Target, ClpX-type ZB domain-containing protein from Aurantimonadaceae (possibly one domain of it): MSDNPDWRVHLGRHWAEQFQGSPFSFAVGDGWADLLRTVFRRVDAVLDDDERGFFAWSDIKEKFGAVRMTHNGSDHVDAIVDWAEEASKRICDRCGREGRMHTDGGWCRVRCDVCVGL
Starting binder, a 64-residue minibinder: YSRAEIKQLDREVFAAAKEYGVDKVESMRYANDLLDENAGKGVSAEEIFEITVEFIKELKAAQQ

A model of the two together, with the target as the first chain:
């Protein structure tokens, strides 16, 4: 995933059912591409046939340094979102390697030691 | 806004967009942008929904 500069396009196309076939904007850094792919895969595994027809993400962004994902789905999807939020706090949002939360100038972000200097 | 409020709004917007025959995700995104713009300003999720319904009606009219 990290060696594909168009990962947003690829994820939106591959998981189009979860976006009801509509274009979708991923307002997160490149470092979280693999995290999102894991979320979409896990969500796909818990949606039943009835749910697939009405499930959609409404927003996917960074908020207070962690990933924030909102949707119209079930508590099973909520559990996956909760996992992803916690996982994002340990994943550099620029490169995808292990990172930690930084709060510089009132803004939160998760960066590894290399990316924090950039 | 709480997770429960956002989820309920997403469900109601999805249903309204479907009823009017317009893009559901675009409609849900519009509502969520309004939530972000109005966070902490005393605007209820119900008010956000009502504004979003007007946007949905505009989308429908533009299809003509």
């Amino acid at each position: 995933m990290s060696d594909n500069p168009d990962w947003r396009v690829h994820l939106g196309r591959h998981w189009a059912e979860q976006f009801q076939g509509s274009p979708f904007s991923f307002a997160v850094g490149d470092g979280w591409a693999d995290l999102l792919r894991t979320v979409f895969r896990r969500v796909d595994a818990v949606l039943d046939d009835d749910e697939r027809g009405f499930f959609a993400w409404s927003d996917i962004k960074e908020k207070f340094g962690a990933v924030r994902m909102t949707h119209n789905g079930s508590d099973h999807v909520d559990a996956i979102v909760d996992w992803a939020e916690e996982a994002s706090k340990r994943i550099c949002d620029r490169c995808g390697r292990e990172g930690r939360m930084h709060t510089d100038g009132g803004w939160c972000r998760v960066r590894c030691d290399v990316c924090v200097g950039l | 806004y709480s997770r429960a409020e956002i989820k309920q709004l997403d469900r109601e917007v999805f249903a309204a967009a479907k009823e009017y025959g317009v893009d559901k995700v675009e409609s849900m995104r519009y509502a969520n942008d309004l939530l972000d713009e109005n966070a902490g300003k005393g605007v209820s999720a119900e008010e956000i929904f009502e504004i979003t319904v007007e946007f949905i009606k505009e989308l429908k009219a533009a299809q003509q």

The site on the target is a mixed surface. Its helices contribute Phe19, Gly53, Phe54, Asp75, Asp78 and Asp82. Its strands contribute Ser58, Asp59, Lys61, Arg68, Thr70 and His71. The loops add Gln20, Ser22, Phe24, Ala56, Trp57, Asn72, Gly73 and Ser74. So there is an acidic patch (Asp75, Asp78, Asp82), a greasy area around the phenylalanines, and a polar strand region with both charges present.

The starting binder covers this with two helices. On helix 1, Arg3 and Lys7 face the acidic patch, Asp10 and Arg11 sit near Asn72, and Phe14 reaches Phe54. On helix 2, Val25 and Met28 sit against less polar surface, while Arg29, Asn32 and Asp36 line up with the strands.

Everything below, structures and outcomes alike, comes from computational prediction judged at the binding interface; nothing has been measured, and whether any of these designs really binds is unknown. Each edit is made on the parent sequence, meaning the best design so far.

Trial 1: D10F

If D10F is introduced into the binder, binding to the target is predicted to improve. Asp10, on helix 1, hydrogen-bonds to the target's Ser58 and touches His71 and Asn72. Phe10 gives up that hydrogen bond but lies against Ser58, Thr70, His71 and Asn72. A likely reason is that a large nonpolar ring covers more of this surface than a small charged group does. Nearby, the binder's Ile6 loses its contact with Thr70, so the gain isn't free of cost. D10F joins the parent sequence.

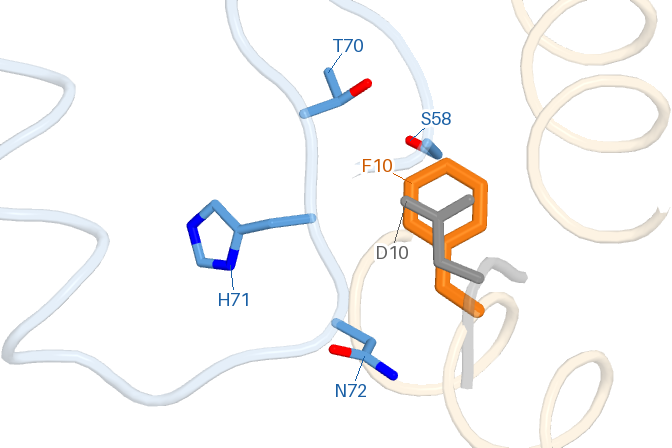
D10F in close-up, with the old side chain in gray, the new one in orange, and the target's Ser58, Thr70, His71 and Asn72 in blue. In every panel, a dashed line is a polar contact in that particular model; the description keeps to bonds found in a majority of the models.

Trial 2: R29E

Evaluated R29E: this binder is predicted to bind more weakly than the parent sequence. Arg29, on helix 2, forms a salt bridge with the target's Asp59. Glu29 reverses the charge, loses Asp59 altogether and touches Phe24 instead. The probable problem is simple electrostatics, since an acid has nothing to gain from a neighboring acid. The parent sequence keeps Arg29.

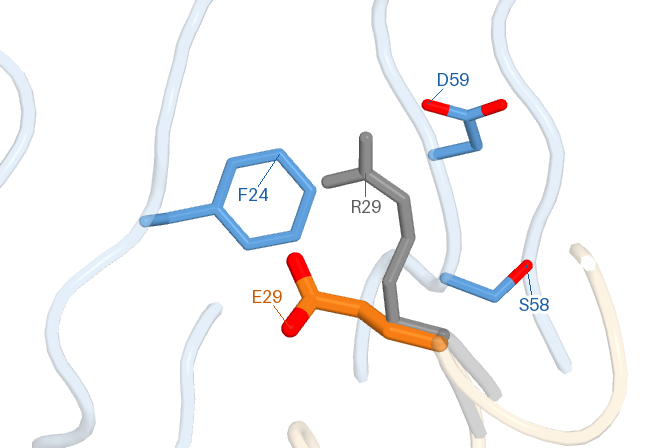
R29E in close-up, with the target's Phe24, Ser58 and Asp59.

Trial 3: M28Y

M28Y and its consequence for complex formation with the target: a large predicted loss. Met28, on helix 2, rests against the target's Ala56, Ser58 and Asn72. Tyr28 can't be placed reliably by the prediction, so there are no new contacts to discuss. The bulkier, more rigid aromatic side chain may simply not suit the space methionine fills, but that is a guess from size alone. Met28 stays.

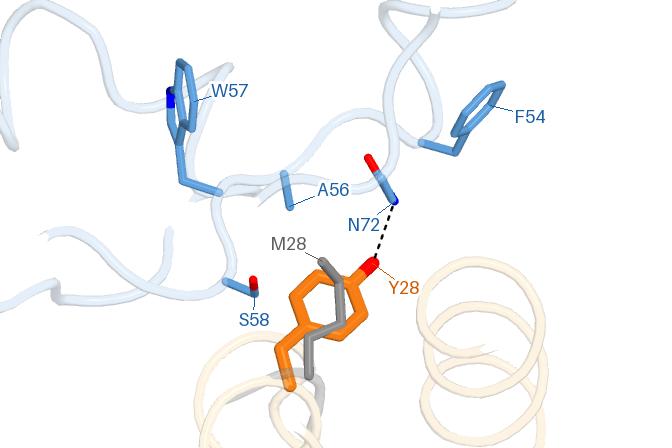
M28Y in close-up, with the target's Phe54, Ala56, Trp57, Ser58 and Asn72.

Trial 4: F10L

Evaluated F10L, a second edit at position 10: this binder is predicted to bind more strongly than the parent sequence. Phe10 touches the target's Ser58, Thr70, His71 and Asn72. Leu10 keeps all of those except Thr70. Meanwhile the binder's Asn32 swaps its hydrogen bond with Asp59 for one with Ser58, and also rests against Ser58. Leucine is still nonpolar but smaller, and the smaller side chain may fit better here. Leu10 replaces Phe10 in the parent sequence.

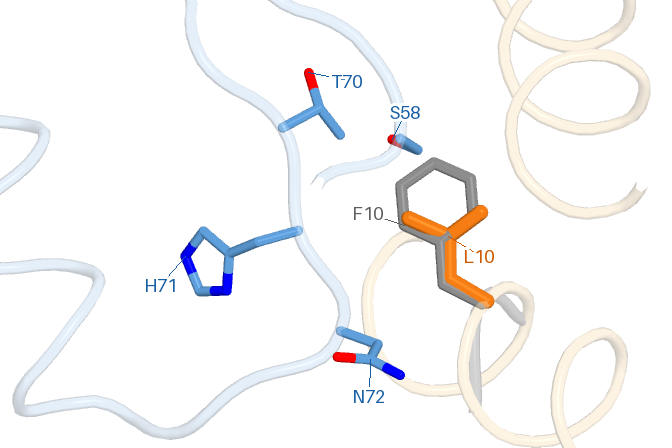
F10L in close-up, with the target's Ser58, Thr70, His71 and Asn72.

Trial 5: V25S

If V25S is introduced into the binder, binding to the target is predicted to weaken by a large margin. Val25, near the start of helix 2, sits against the target's Phe19, Ser22 and Phe24. Ser25 has only loose contact with those residues and with Trp57. Serine is smaller and polar, so it probably offers little to a pair of phenylalanines. Farther along the helix, the binder's Asp36 also loses its salt bridge with Arg68, which may add to the damage. Val25 stays.

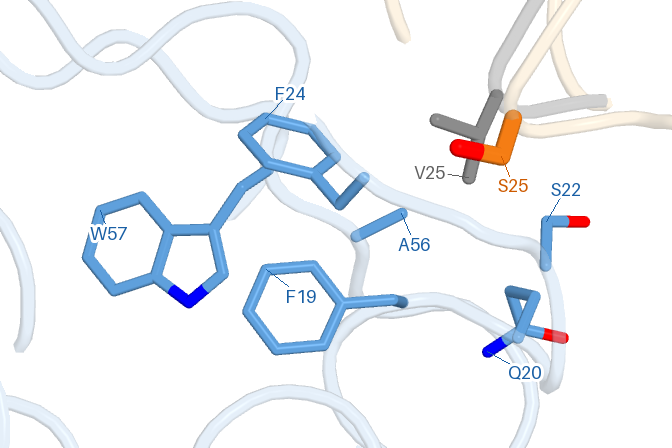
V25S in close-up, with the target's Phe19, Gln20, Ser22, Phe24, Ala56 and Trp57.

Trial 6: R29H

R29H and its consequence for complex formation with the target: no real difference predicted. Arg29 both touches Asp59 and forms a salt bridge with it. His29 keeps the touch but not the salt bridge. That suggests the salt bridge contributes less to the prediction than it appears to on paper. With no clear gain, the parent sequence keeps Arg29.

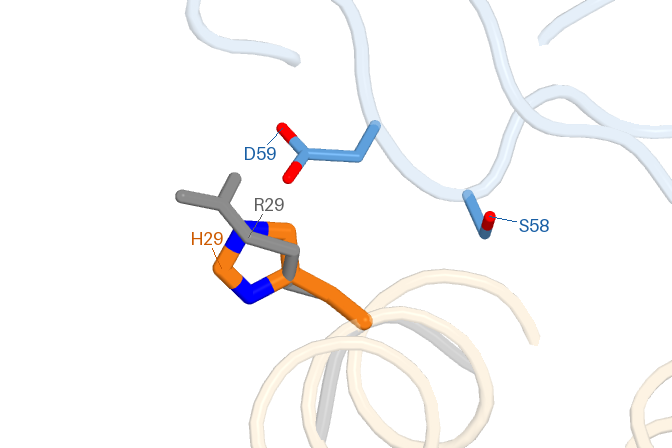
R29H in close-up, with the target's Ser58 and Asp59.

Trial 7: R11L

Evaluated R11L: this binder is predicted to bind far more weakly than the parent sequence. Arg11, on helix 1, hydrogen-bonds to the target's backbone at Asn72 and Gly73 and lies against Asn72. Leu11 still touches Asn72 and picks up Phe54, but it can't hydrogen-bond through its side chain. The likely cost is the lost pair of backbone hydrogen bonds, which the extra greasy contact doesn't repay. Arg11 stays.

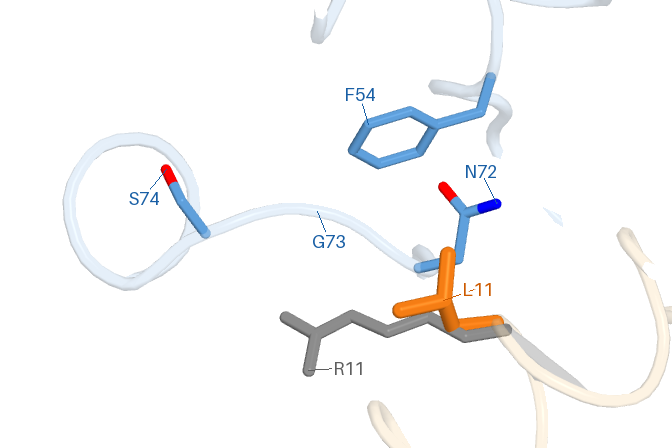
R11L in close-up, with the target's Phe54, Asn72, Gly73 and Ser74.

Trial 8: R11Q

If R11Q is introduced into the binder, binding to the target is again predicted to weaken by a large margin. Gln11 is a gentler swap than leucine: it keeps the hydrogen bond to the backbone of Asn72 and the contact with that residue. What goes missing is the hydrogen bond to the backbone of Gly73. Glutamine is shorter than arginine and uncharged, so being polar is apparently not enough at this position. Arg11 stays.

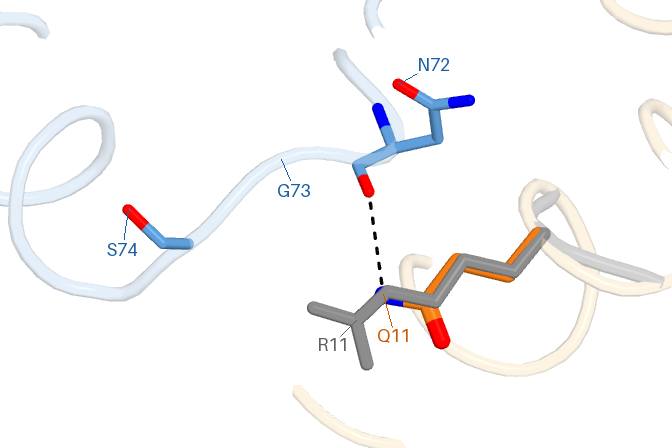
R11Q in close-up, with the target's Asn72, Gly73 and Ser74.

Trial 9: D36W

D36W and its consequence for complex formation with the target: a large predicted loss. Asp36, on helix 2, forms salt bridges with the target's Lys61 and Arg68, although it also sits near the like-charged Asp59. Trp36 keeps only a contact with Arg68. The binder's Asn32 loses its hydrogen bond to Ser58 as well. The natural reading is that a neutral ring, however large, can't replace an acid between two basic residues. Asp36 stays.

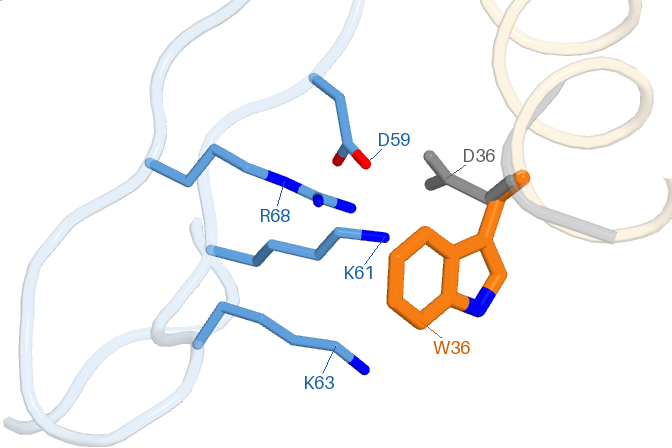
D36W in close-up, with the target's Asp59, Lys61, Lys63 and Arg68.

Trial 10: R29N

Evaluated R29N: this binder is predicted to bind more weakly than the parent sequence. Arg29's contact and salt bridge with Asp59 both go. Asn29 hydrogen-bonds to the target's backbone at Ser58 instead, while the binder's Asn32 no longer rests against Ser58. The shorter, neutral side chain gives up the charge pairing, but R29H also lost the salt bridge without a penalty, so that can't be the whole story. Arg29 stays.

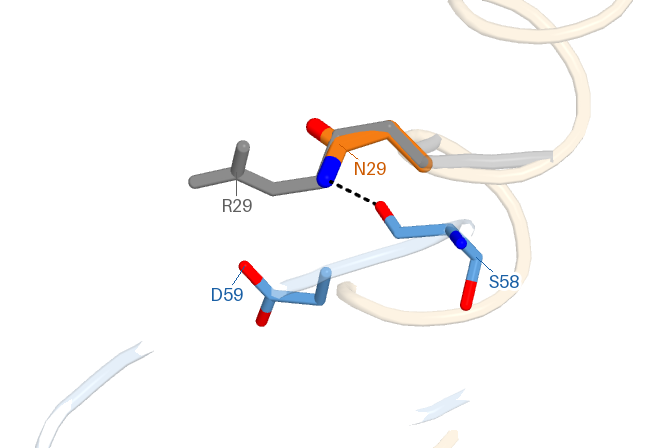
R29N in close-up, with the target's Ser58 and Asp59.

Trial 11: N32D

If N32D is introduced into the binder, binding to the target is predicted to stay about the same. Asn32, on helix 2, hydrogen-bonds to Ser58 and rests against it. Asp32 looks richer: it hydrogen-bonds to both Ser58 and Thr70, touches both, and forms a salt bridge with Arg68. The binder's Asp36 also gains a salt bridge with Lys63. Against that, Asp32 puts a second acid near the target's Asp59, and that repulsion may cancel the gains. The parent sequence keeps Asn32.

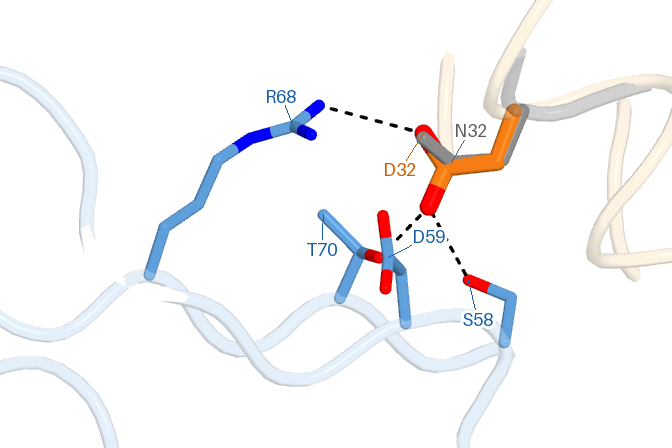
N32D in close-up, with the target's Ser58, Asp59, Arg68 and Thr70.

Trial 12: D36N

D36N and its consequence for complex formation with the target: a predicted loss, plain but smaller than the one for D36W. Asparagine is close to aspartate in size but carries no charge. The salt bridges with Lys61 and Arg68 vanish, leaving only faint contact with Asp59 and Lys61. Around it, the binder's Arg29 loses its touch on Asp59, and Asn32 trades its hydrogen bond with Ser58 for one with Asp59. Since size hardly changes, the missing negative charge is the likeliest culprit. Asp36 stays.

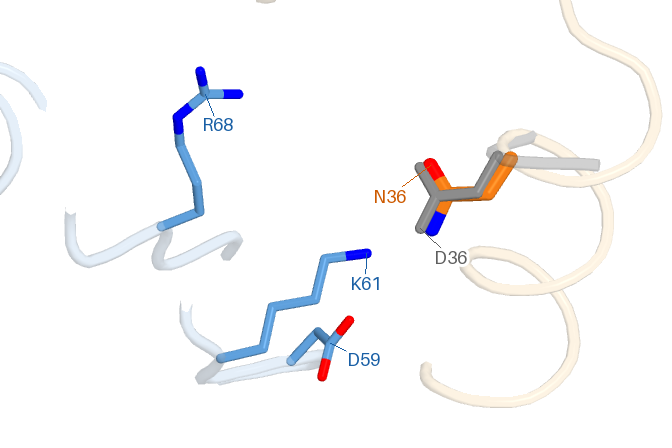
D36N in close-up, with the target's Asp59, Lys61 and Arg68.

Trial 13: Y1N

Evaluated Y1N: this binder is predicted to bind more strongly than the parent sequence. Position 1 is in the loop at the start of the chain, and neither Tyr1 nor Asn1 has a steady contact with the target. The only listed change elsewhere is a loss, the binder's Asn32 letting go of its hydrogen bond with Ser58. The contacts therefore don't explain this result, and I wouldn't build a rule on it. Y1N joins the parent sequence.

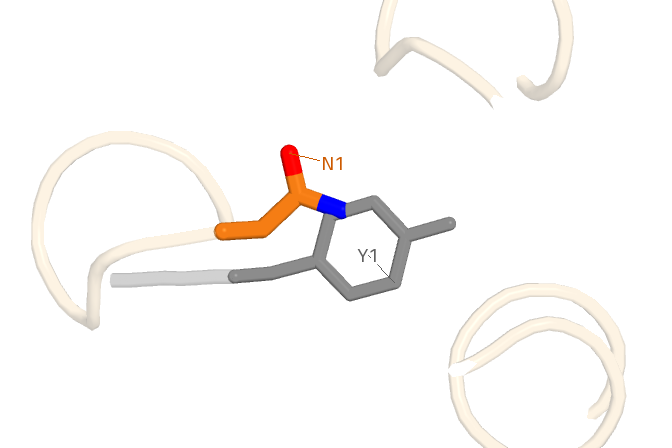
Y1N in close-up, with no target residue close enough to be drawn.

Trial 14: F14E

If F14E is introduced into the binder, binding to the target is predicted to weaken by a large margin. Phe14, on helix 1, sits against the target's Gln20 and Phe54. Glu14 has no position the prediction can settle on. Swapping a nonpolar ring for a charged side chain beside a phenylalanine probably throws away a favorable greasy contact. Phe14 stays.

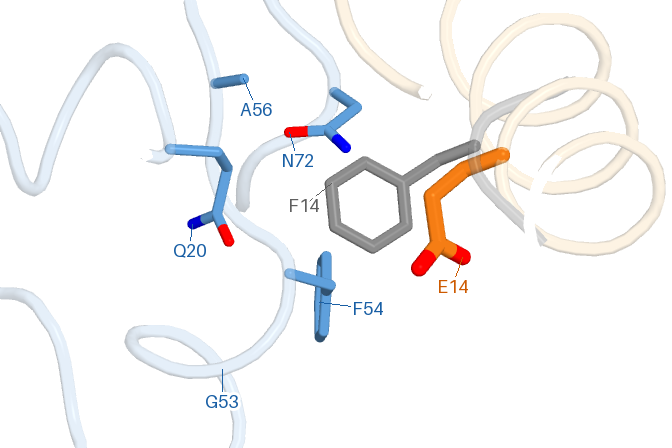
F14E in close-up, with the target's Gln20, Gly53, Phe54, Ala56 and Asn72.

Trial 15: R3H

R3H and its consequence for complex formation with the target: a predicted loss. Arg3, near the start of helix 1, forms salt bridges with the target's Asp78 and Asp82. His3 keeps a single hydrogen bond to Asp78. The binder's Lys7 shifts too, dropping its salt bridge with Asp75 and turning toward His71, Asn72 and the backbone of Gly73, while Leu10 loses His71. Histidine is shorter and more weakly basic than arginine, so it is likely a poorer partner for two acids. Arg3 stays.

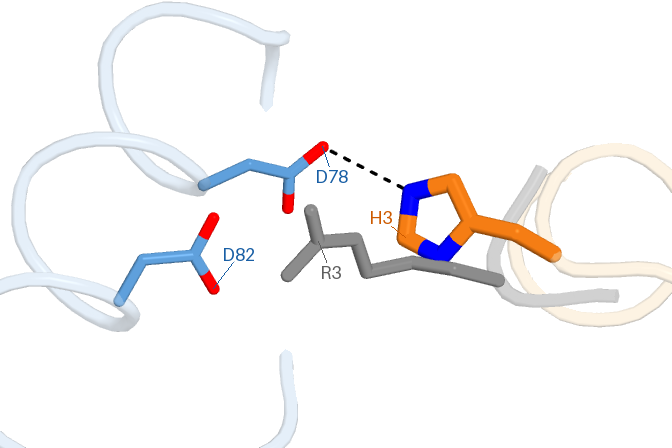
R3H in close-up, with the target's Asp78 and Asp82.

Trial 16: M28I

Evaluated M28I: this binder is predicted to bind more weakly than the parent sequence, though the drop is smaller than with M28Y. Ile28 keeps Ala56 and Ser58 but loses Asn72. Its neighbors are affected as well: Leu10 loses Ser58 and His71, and Arg29 loses its touch on Asp59. Asn32 regains a hydrogen bond with Ser58, which evidently doesn't compensate. Isoleucine is just as nonpolar, so the shorter reach of its side chain is the likelier issue. Met28 stays.

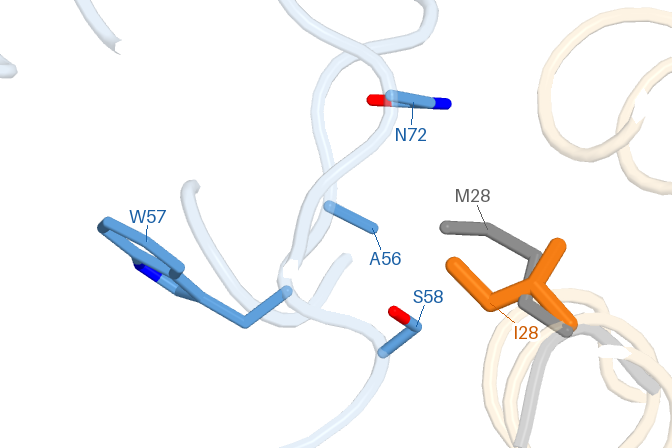
M28I in close-up, with the target's Ala56, Trp57, Ser58 and Asn72.

Trial 17: K24L

If K24L is introduced into the binder, binding to the target is predicted to weaken. Lys24, at the start of helix 2, lies against the target's Gln20, and Leu24 does the same. No other contact is listed as changing, so the contacts don't explain the loss. The edit does remove a positive charge, but nothing here shows that charge being used. Lys24 stays.

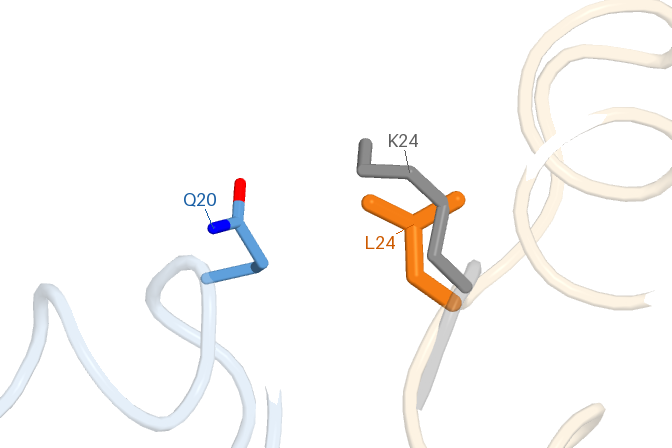
K24L in close-up, with the target's Gln20.

Trial 18: E12Q

E12Q and its consequence for complex formation with the target: no real difference predicted. Position 12 is on helix 1, and neither Glu12 nor Gln12 steadily touches the target. Removing a charge that meets nothing would be expected to matter little. Asn32 does gain a hydrogen bond with Ser58, but without visible benefit. The parent sequence keeps Glu12.

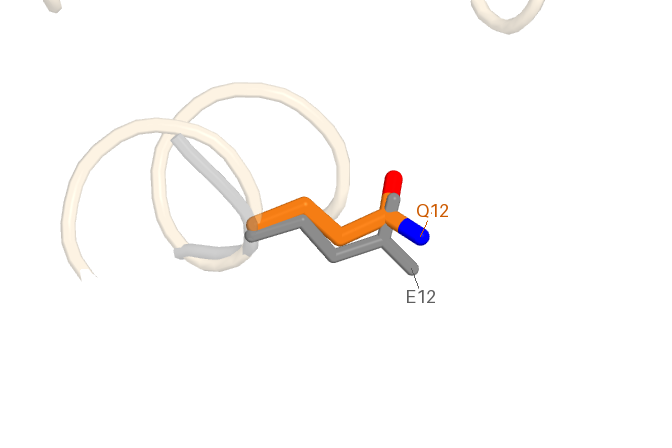
E12Q in close-up, with no target residue close enough to be drawn.

Trial 19: R29S

Evaluated R29S: this binder is predicted to bind about as strongly as the parent sequence. Ser29 loses Asp59 entirely and hydrogen-bonds to the target's backbone at Ser58. The binder's Asn32 switches its hydrogen bond from Thr70 to Ser58. Asn29 made the same backbone hydrogen bond in R29N and came out weaker, so the contacts don't separate these two edits. Position 29 seems tolerant of losing its charge, at least sometimes. Arg29 stays.

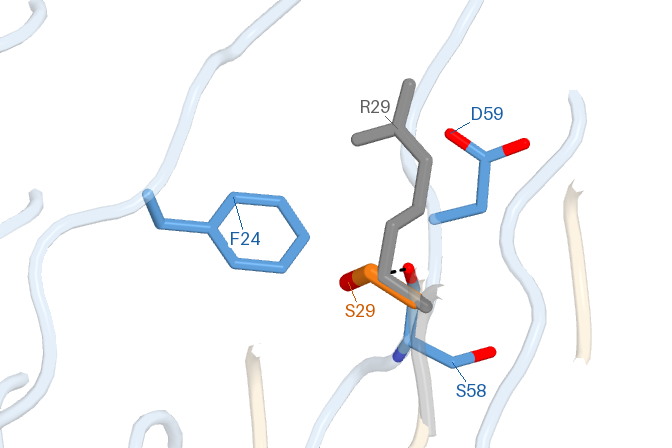
R29S in close-up, with the target's Phe24, Ser58 and Asp59.

The final design

The overall best is the parent sequence as it stands after Y1N, and it differs from the starting binder at two positions: Asn1 in place of Tyr1, and Leu10 in place of Asp10. It is predicted to bind far better than the starting binder, with a confidently modelled interface.

Final binder: NSRAEIKQLLREVFAAAKEYGVDKVESMRYANDLLDENAGKGVSAEEIFEITVEFIKELKAAQQ

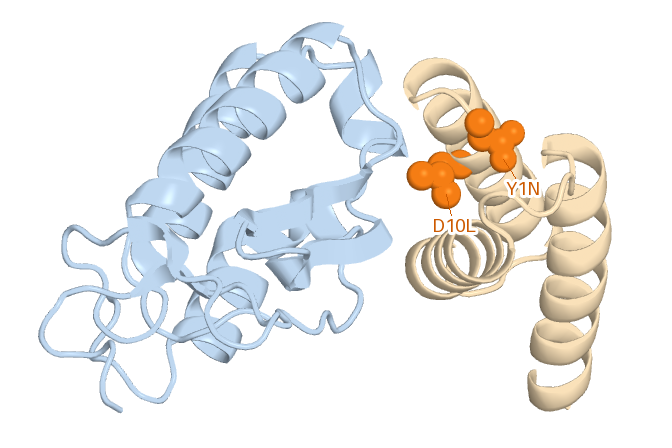
The whole final complex, with the target in pale blue, the binder in pale orange, and the side chains that differ from the start shown as orange spheres.

What this target wants from a binder

The predictions favor a nonpolar side chain at position 10, against Ser58, His71 and Asn72. Phenylalanine beats aspartate there, and leucine beats phenylalanine, so moderate size looks best among the three tried.

They favor arginine at position 11, reaching the backbone of Asn72 and Gly73. Both leucine and glutamine cost a lot, so avoid giving up either the hydrogen bonding or the length.

For the greasy contacts, keep Phe14 against Phe54, Val25 against Phe19 and Phe24, and Met28 against Ala56, Ser58 and Asn72. Avoid an acid at 14 and a small polar residue at 25. At 28, avoid tyrosine and, to a lesser degree, isoleucine: being nonpolar isn't sufficient there.

Charge should complement the target. Arginine at 3 suits Asp78 and Asp82 better than histidine does, and an acid at 36 suits Lys61 and Arg68 better than asparagine or tryptophan. Lys7 also faces the acidic patch, but no edit tests it directly.

Position 29 is more forgiving. Histidine and serine match arginine, while asparagine and glutamate do worse, so the salt bridge with Asp59 looks optional, and an acid is best avoided. Position 32 accepts asparagine or aspartate equally.

Finally, keep some humility about the residues that contacts can't explain. Y1N helps without touching the target, and K24L hurts without changing a listed contact. Treat those as observations about this design, not as rules.